# Reshaping a minibinder against a DUF222 protein

A tryptophan sits midway along a target strand whose backbone is available for pairing, with helices and an arginine-bearing loop nearby. This site belongs to a DUF222 domain-containing protein from Actinophytocola, and the sequence may represent just one domain.

Target: MSHELSSAELRAITLSDDPTRRYRVDATLEIVVHDLDALRAAARRAFDHGRFRSEQERRAAWAAIENHPDRLLSQAMDFARLTEDIPGIIGQAAQWTVRRSDAA

Starting binder, 68 residues: EEEEEDEDEIFFKLREAAEELLPDEYVPIKLMNVNGFLFFQFGIVADDEEEADEAIKKLQKAAKEILA

The predicted pose of the binder on its target:
């Protein structure tokens, strides 16, 4: 069995600006989209958890991405789960850029 | 006073910032509550790495203020 820090202890560590505890990870993913319909379904599942002010706004947002593989890929990305699955860390943020690969 | 209500308000402030600062018509942003800690994540589609970096830094700075 392992001991976990209390919520108060975790908040104190998270709010600390201690540079020996804070890290940034830079990574590059090379991805091949081999099944666009499957990607669209995954992106839709992620999209359905989104917050919108109206159904019109939701429809416009989906229309903006549903036929664009790069936008679908961006919608499907979720790095919160990645950090949640690693013991001993607290994820705070992630950001990414999707662009075409310049493969030779 | 509910944490859920605050999250919705925070989320829409973040979305307004993204709409103002990022070049895309729609940018997926996500605000997750992971074990009581807010996790803000977003992505953009851009061919120009320098343009993407500038937009991301602007939104990161705005998000830090909103989430403070």
């Amino acid at each position: 069995m392992s001991h976990e820090l209390s919520s108060a202890e975790l908040r104190a560590i998270t709010l600390s600006d201690d540079p020996t505890r804070r890290y940034r990870v830079d990574a590059t993913l090379e991805i091949v989209v081999h099944d666009l319909d499957a990607l669209r379904a995954a992106a839709r599942r992620a999209f359905d958890h989104g917050r919108f002010r109206s159904e019109q706004e939701r429809r416009a947002a989906w229309a903006a991405i549903e036929n664009h593989p790069d936008r679908l890929l961006s919608q499907a990305m979720d790095f919160a789960r990645l950090t949640e699955d690693i013991p001993g860390i607290i994820g705070q943020a992630a950001q990414w850029t999707v662009r075409r690969s310049d493969a030779a | 006073e509910e944490e859920e209500e605050d999250e919705d308000e925070i989320f829409f402030k973040l979305r307004e910032a993204a709409e103002e600062l990022l070049p895309d018509e729609y940018v997926p942003i996500k605000l997750m509550n992971v074990n009581g800690f807010l996790f803000f994540q977003f992505g953009i589609v851009a061919d120009d790495e320098e343009e993407a970096d500038e937009a991301i830094k602007k939104l990161q700075k705005a998000a830090k203020e909103i989430l403070a």

Every structure and binding outcome here comes from computation, not from experiment.

The binder's second strand pairs with the target strand around W96, while its first helix lies against the target's R51–R53 loop. Each step makes substitutions in the reference, the best design so far, and is compared with it.

## Step 1: E16D/F39M

E16D/F39M leaves predicted binding about the same, so the starting design remains the reference. In the binder's first helix, the shorter D16 keeps the salt bridge to target R53. On the second strand, M39 still covers target A80 and G91–A93 but gives up the ring's contacts with F79, T83 and A94. A flexible hydrophobic chain appears sufficient here.

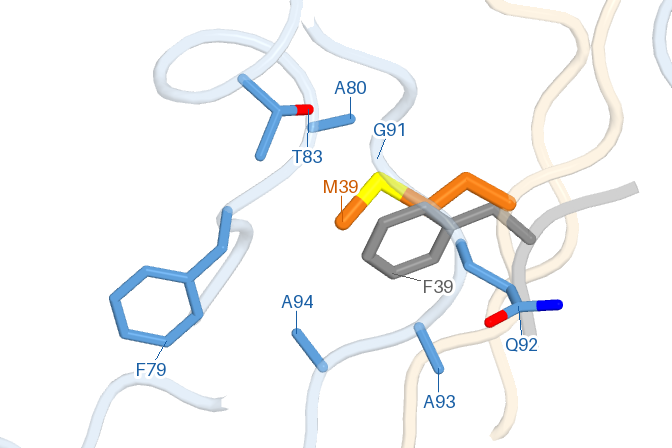
F39M beside target F79, A80, T83 and G91–A94, with the old side chain gray, the new one orange and target residues blue. Each close-up shows one of several predicted models, with close polar atoms joined by dashes; a bond that most other predictions lack is treated as absent in the text.

## Step 2: D53K/I56H

With D53K/I56H, predicted stability hardly moves, and neither substitution is kept. Both lie in the binder's second helix, where position 53 makes no lasting target contact with either charge. I56 only rests against target Q95, whereas H56 also reaches W96 and hydrogen bonds to its backbone and to T97. Binder Q41 meanwhile loses contact with target A94. Extra hydrogen bonds do not guarantee a net gain.

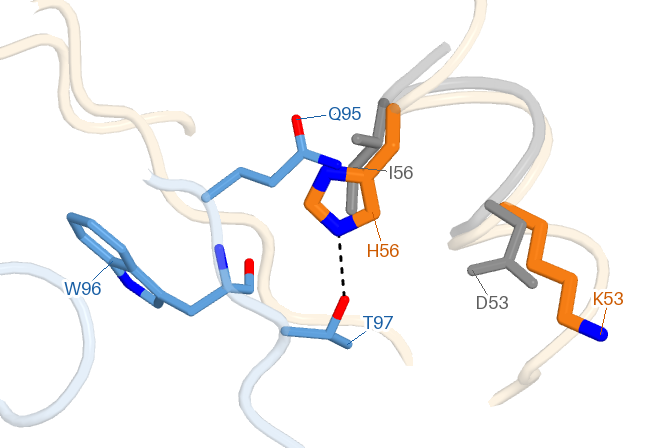
I56H and D53K with target Q95, W96 and T97.

## Step 3: L31I/F37Y/Q41A

L31I/F37Y/Q41A is predicted to destabilize the complex severely and is dropped. On the binder's second strand, alanine cannot reproduce Q41's hydrogen bonds to target D78 and the F79 backbone. Y37 leaves target L10, R11 and I90 for L15 and Q92, while binder position 31 only grazes target R51 either way. Shortening Q41 is a plausible cause, though it is not tested alone.

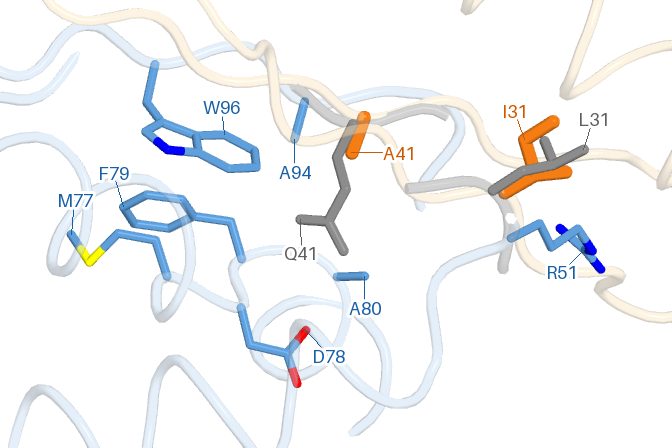
Q41A and L31I with target R51, M77–A80, A94 and W96.

## Step 4: D8Q/F12Y/G36N

The binder carrying D8Q/F12Y/G36N is predicted to bind more weakly and is set aside. In its first helix, neutral Q8 still touches target R51 but forfeits the salt bridge, and Y12 loses the phenylalanine's contact with target F52. Binder loop position 36 stays peripheral. A looser hold on the arginine-bearing loop may explain the decline.

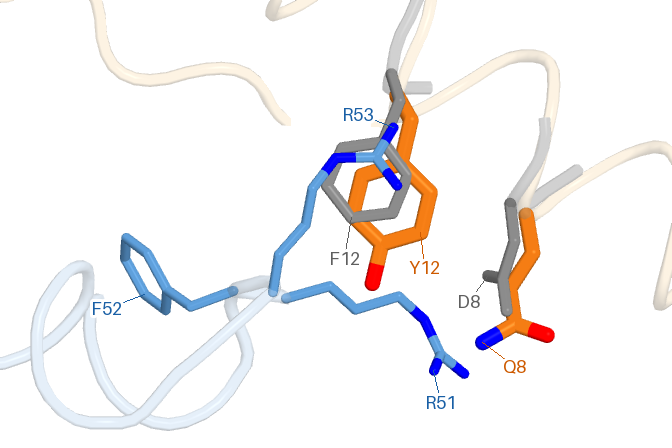
F12Y and D8Q against target R51, F52 and R53.

## Step 5: R15V/Q41V

R15V/Q41V is predicted to bind far more weakly, and the reference stands. No reliable arrangement of the complex emerges, so only the old contacts can guide us. Valine can supply neither the salt bridge from binder R15 to target E57 nor the hydrogen bonds from binder Q41 to target D78 and F79. Either loss could matter.

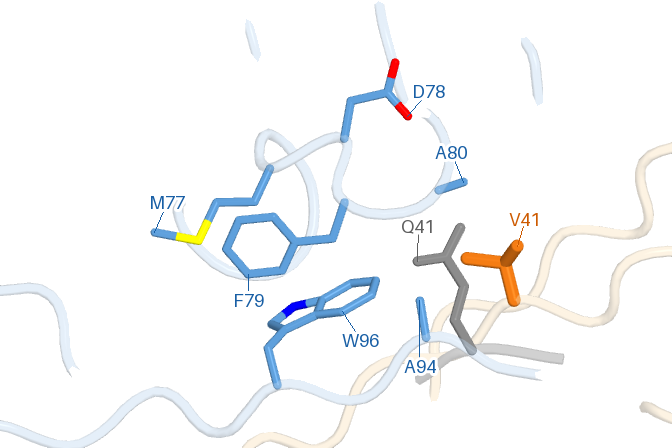
Q41V with target M77–A80, A94 and W96.

## Step 6: P28V/I56H

P28V/I56H is predicted to stabilize the complex and becomes the reference. On the binder's first strand, V28 keeps proline's contacts with target S74 and Q75 and adds W96. H56 again hydrogen bonds to target T97 and the W96 backbone, and binder L31 gains a backbone hydrogen bond to target R51.

Because I56H gave no net gain in step 2, valine, which suits strands better than proline, may be the difference. The two could also cooperate, or D53K could have masked an earlier benefit.

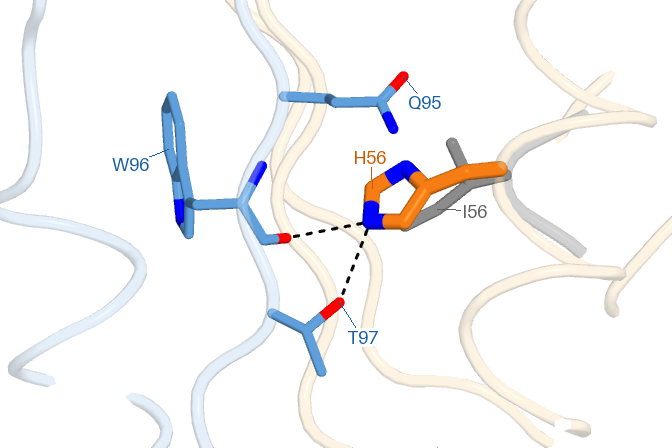
I56H beside target Q95, W96 and T97.

## Step 7: G43F/I44N/A46N

A large predicted destabilization follows G43F/I44N/A46N, and all three are discarded. They sit along the binder's pairing strand. F43 puts a ring against target S74, M77, F79 and W96, where glycine took almost no room. N44 preserves its backbone bonds, but N46 loses the one to target V98, and binder F37 slips off target R11 and T14. The added bulk may be prying the partners out of alignment.

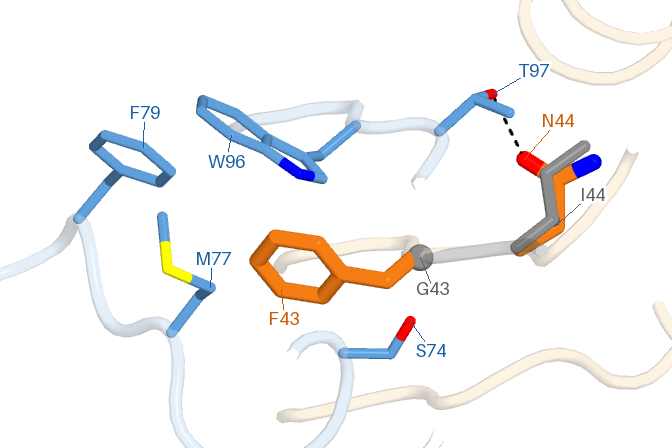
I44N and G43F among target S74, M77, F79, W96 and T97.

## Step 8: M32D/F39M/A46E

The M32D/F39M/A46E variant is predicted to bind more tightly and takes over as the reference. Binder M39 keeps most of the phenylalanine's footprint, now including target F79, and binder Q41 settles against target F79 and A94. Binder E46 retains the backbone bond to target V98.

On the first strand, however, D32 abandons target A80 and sits near the like charge of D78. The contacts do not clearly explain the gain, and no single substitution can be credited.

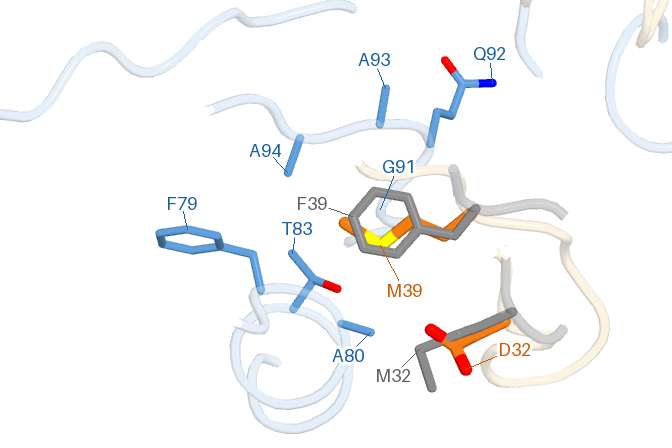
F39M and M32D with target F79, A80, T83 and G91–A94.

## Step 9: F37R/Q41M/I44V

F37R/Q41M/I44V is predicted to bind about as well as the reference and is not adopted. Binder R37 leaves target R11 and I90, hydrogen bonding to Q92 and the T14 backbone while approaching the positive R22. Binder V44 keeps its strand pairing.

Binder M41 loses glutamine's hydrogen bonds but lies against target A80, A94 and W96. Set beside the alanine and valine variants, this suggests that length matters more than polarity at 41, although the bonds from R37 may compensate.

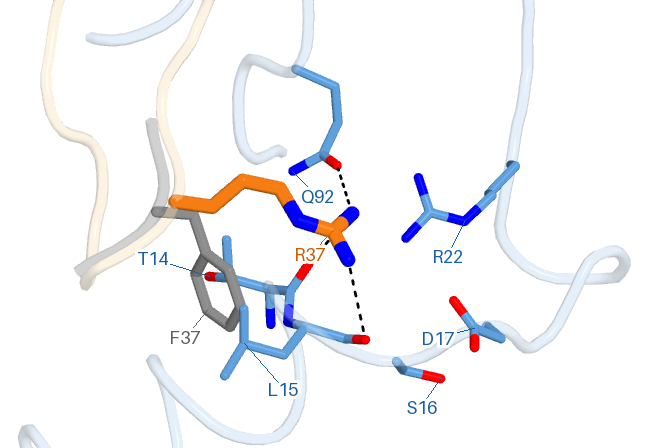
F37R near target T14–D17, R22 and Q92, with the old binder overlaid on the new pose.

## Step 10: V45Y/Q60V

V45Y/Q60V is predicted to destabilize the complex sharply, so the reference stays. On the pairing strand, the larger Y45 still touches target D70 but trades R71 for V98 and R99, and binder D47 loses its hydrogen bond to the target's R100 backbone. In the second helix, V60 cannot hydrogen bond to target Q95 as glutamine does. Crowding, lost polar contacts or both may be responsible.

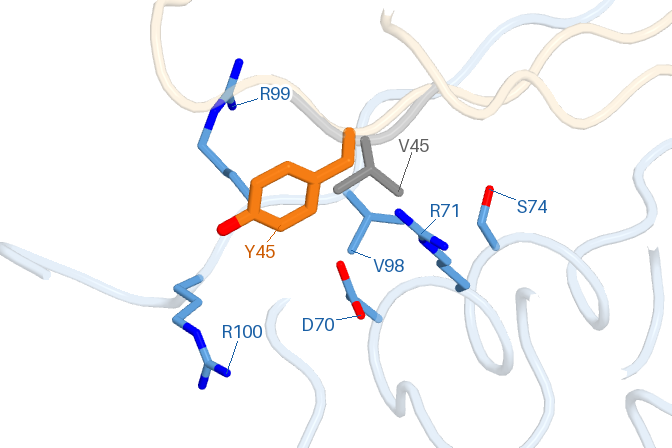
V45Y among target D70, R71, S74 and V98–R100.

## Step 11: K30R/D32N/F40Y

Predicted affinity holds steady with K30R/D32N/F40Y, which is not carried forward. Like lysine, binder R30 donates hydrogen bonds to the target backbone at Q75 and M77. Binder N32 removes the like charge near target D78 and touches A80, with no evident net benefit. Binder Y40 keeps the backbone bonds to target Q92 and A94.

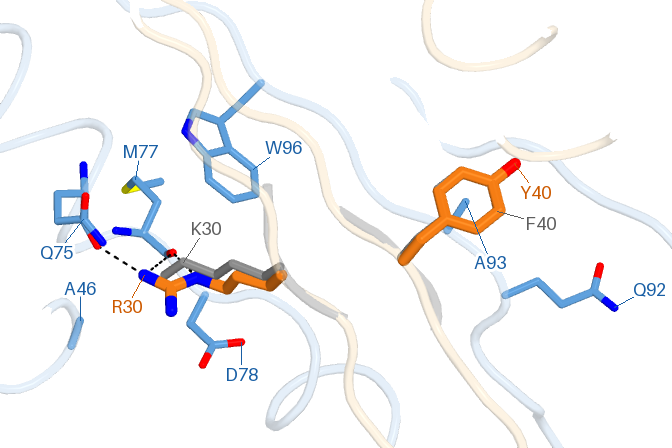
K30R and F40Y with target Q75, M77, D78, Q92, A93 and W96.

## Step 12: E19K/Y26F

E19K/Y26F makes little predicted difference, and the reference is unchanged. The charge reversal in the binder's first helix brings K19 only fleetingly to target E57. In the following loop, F26 still rests on target I65 and R71 but lacks the hydroxyl that bonded to Q75. That bond appears dispensable.

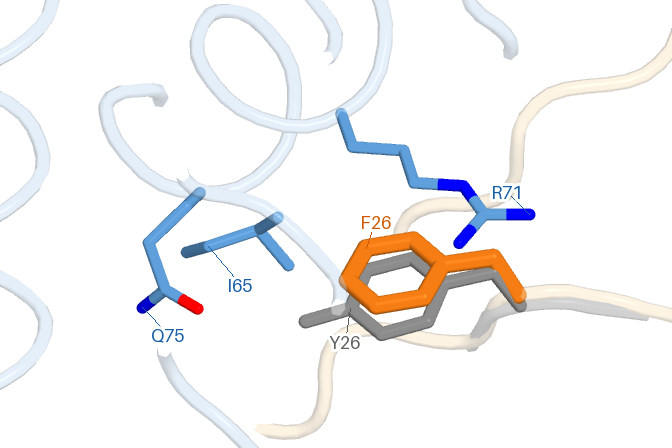
Y26F beside target I65, R71 and Q75.

## Step 13: D32E/F40I/E49W

The complex is predicted to be about as stable with D32E/F40I/E49W, and none of them is retained. Binder E32 remains near the like charge of target D78. Binder I40 loses contact with target A93 but keeps its backbone pairing. In the second helix, W49 finds no stable partner, so its large ring seems to offer the interface nothing.

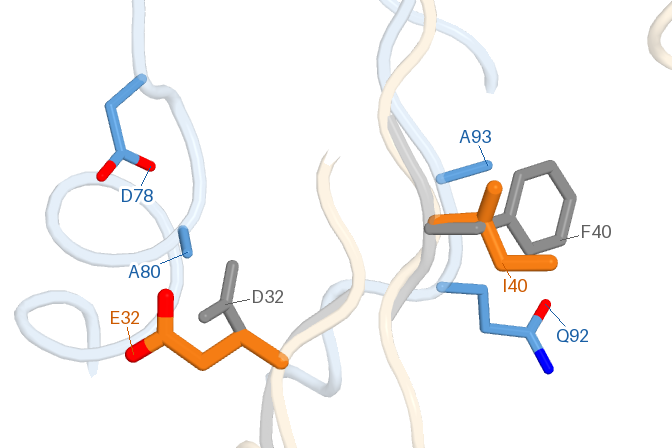
F40I and D32E with target D78, A80, Q92 and A93.

## Step 14: F40P/I44V

F40P/I44V is predicted to be roughly neutral and is left behind. Proline has no backbone NH, and binder P40 loses the bond to target Q92 while keeping the one to A94. The shorter V44 no longer touches target T97 but still pairs with W96 and V98. The strand pairing apparently tolerates some fraying at the Q92 end.

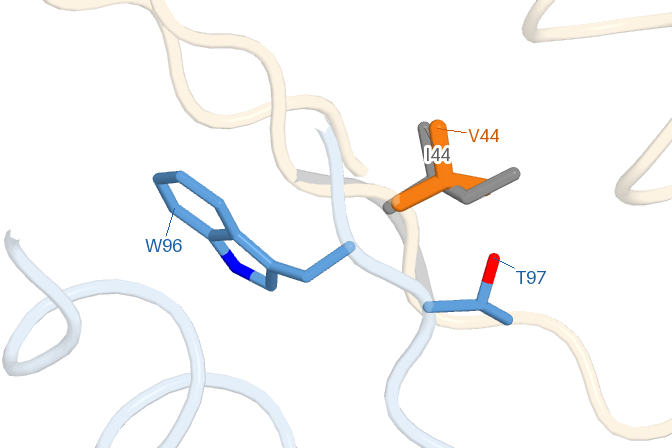
I44V next to target W96 and T97.

## Step 15: Y26F/I44V

Combining Y26F/I44V again leaves predicted binding level, and the reference holds. As before, the binder gives up a hydrogen bond to target Q75 and a contact with T97, and its V28 also draws away from target Q75 and W96. The ring contacts at 26 and backbone bonds at 44 survive, which may be what these positions chiefly provide.

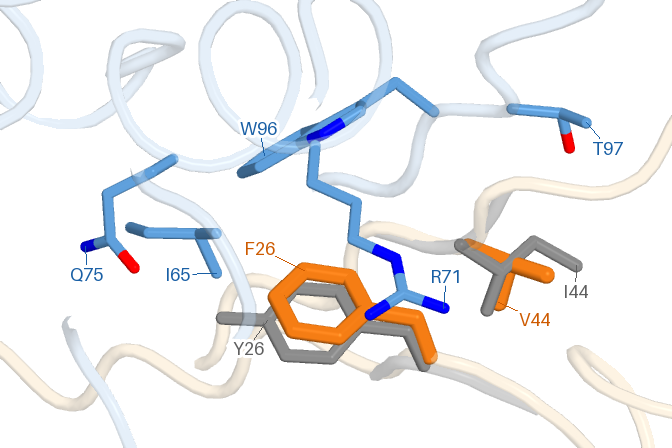
I44V and Y26F with target I65, R71, Q75, W96 and T97.

## Step 16: E4N/F12I/K30P

With E4N/F12I/K30P, the binder is predicted to bind much more weakly and is rejected. The modelled complex is too uncertain for its contacts to be read. In the reference, binder E4 has no lasting partner, F12 spreads across target R51–R53, and K30 bonds to the target backbone at Q75 and M77. Isoleucine lacks the broad ring, while proline cannot donate those bonds and may distort the first strand.

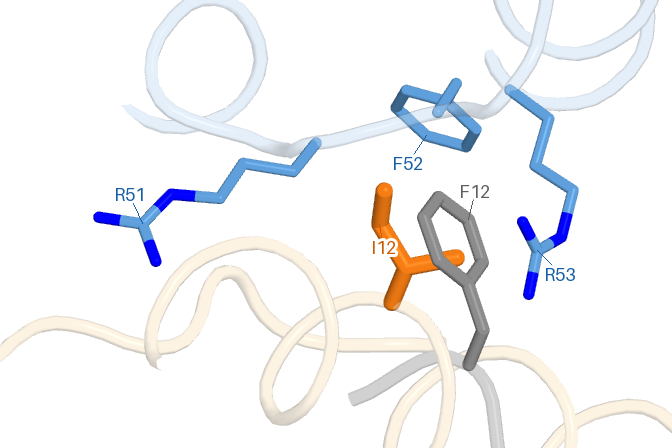
F12I with target R51, F52 and R53.

## Step 17: E7Y/K30W/F40L

E7Y/K30W/F40L yields no appreciable change in predicted stability and is not kept. Binder Y7 surrenders a salt bridge to target R51, and binder L40 maintains the strand pairing. Binder W30 loses the bond to target Q75 but keeps the one to the M77 backbone and lies against target A46, D78 and W96. Position 30 therefore seems not to require a positive charge.

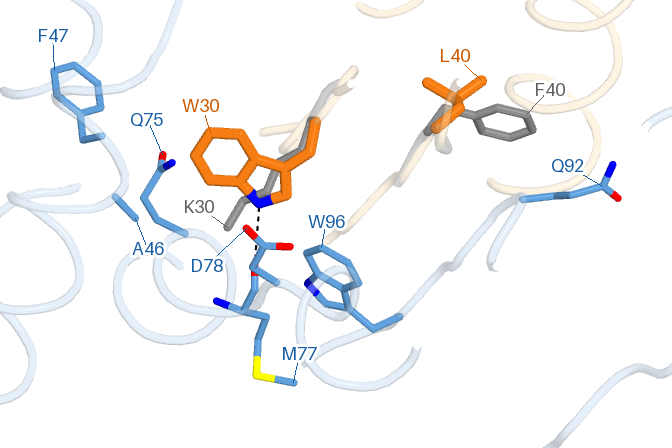
K30W and F40L with target A46, F47, Q75, M77, D78, Q92 and W96.

## Step 18: F11Y/M39H/A52E

F11Y/M39H/A52E is predicted to destabilize the complex greatly and is discarded. Binder Y11 still touches target R51, and binder E52 even gains a salt bridge to target R99. However, binder H39 loses target F79, and the binder's V28, V34 and D47 lose contacts with target W96, E84 and R100, respectively. A polar ring may suit this largely hydrophobic patch poorly, or the larger E52 may shift the fit.

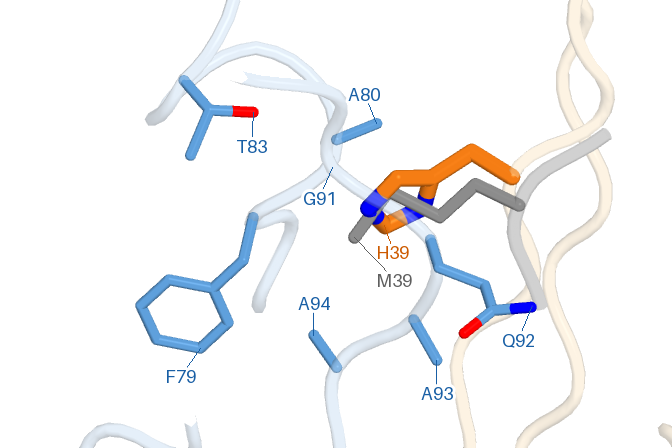
M39H beside target F79, A80, T83 and G91–A94.

## The resulting design

The best design comes from step 8 and carries P28V/M32D/F39M/A46E/I56H. It is predicted to bind far more tightly than the starting binder, with a confidently modelled interface.

Final sequence: EEEEEDEDEIFFKLREAAEELLPDEYVVIKLDNVNGFLMFQFGIVEDDEEEADEAHKKLQKAAKEILA

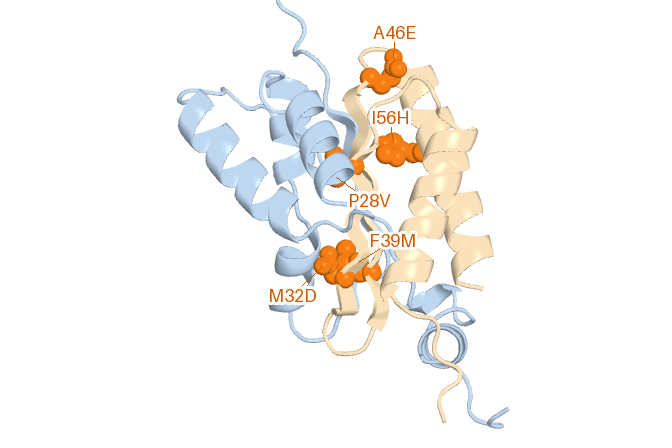
The whole final complex, with the target pale blue, the binder pale orange and side chains that differ from the start as orange spheres.

## What this target wants

The predictions favor a binder strand that pairs with target Q92–V98 through the backbones of positions 40, 42, 44 and 46. Side chains can vary widely at 40. Around this strand, they favor phenylalanine or methionine at 39, a long side chain such as glutamine at 41, glycine at 43 and valine at 45. Valine at 28 and histidine at 56 do well together near target W96, with binder Q60 bonding to target Q95.

At the target's R51–R53 loop and nearby E57, the favored binders keep an acid at 8, phenylalanine at 12 and arginine at 15. Position 30 accepts large side chains that can donate a hydrogen bond to the target's M77 backbone.

The predictions discourage short side chains at 41, bulk at 43 or 45, proline at 30 and histidine at 39. Each of these appeared alongside other substitutions, so the individual cautions remain inferences.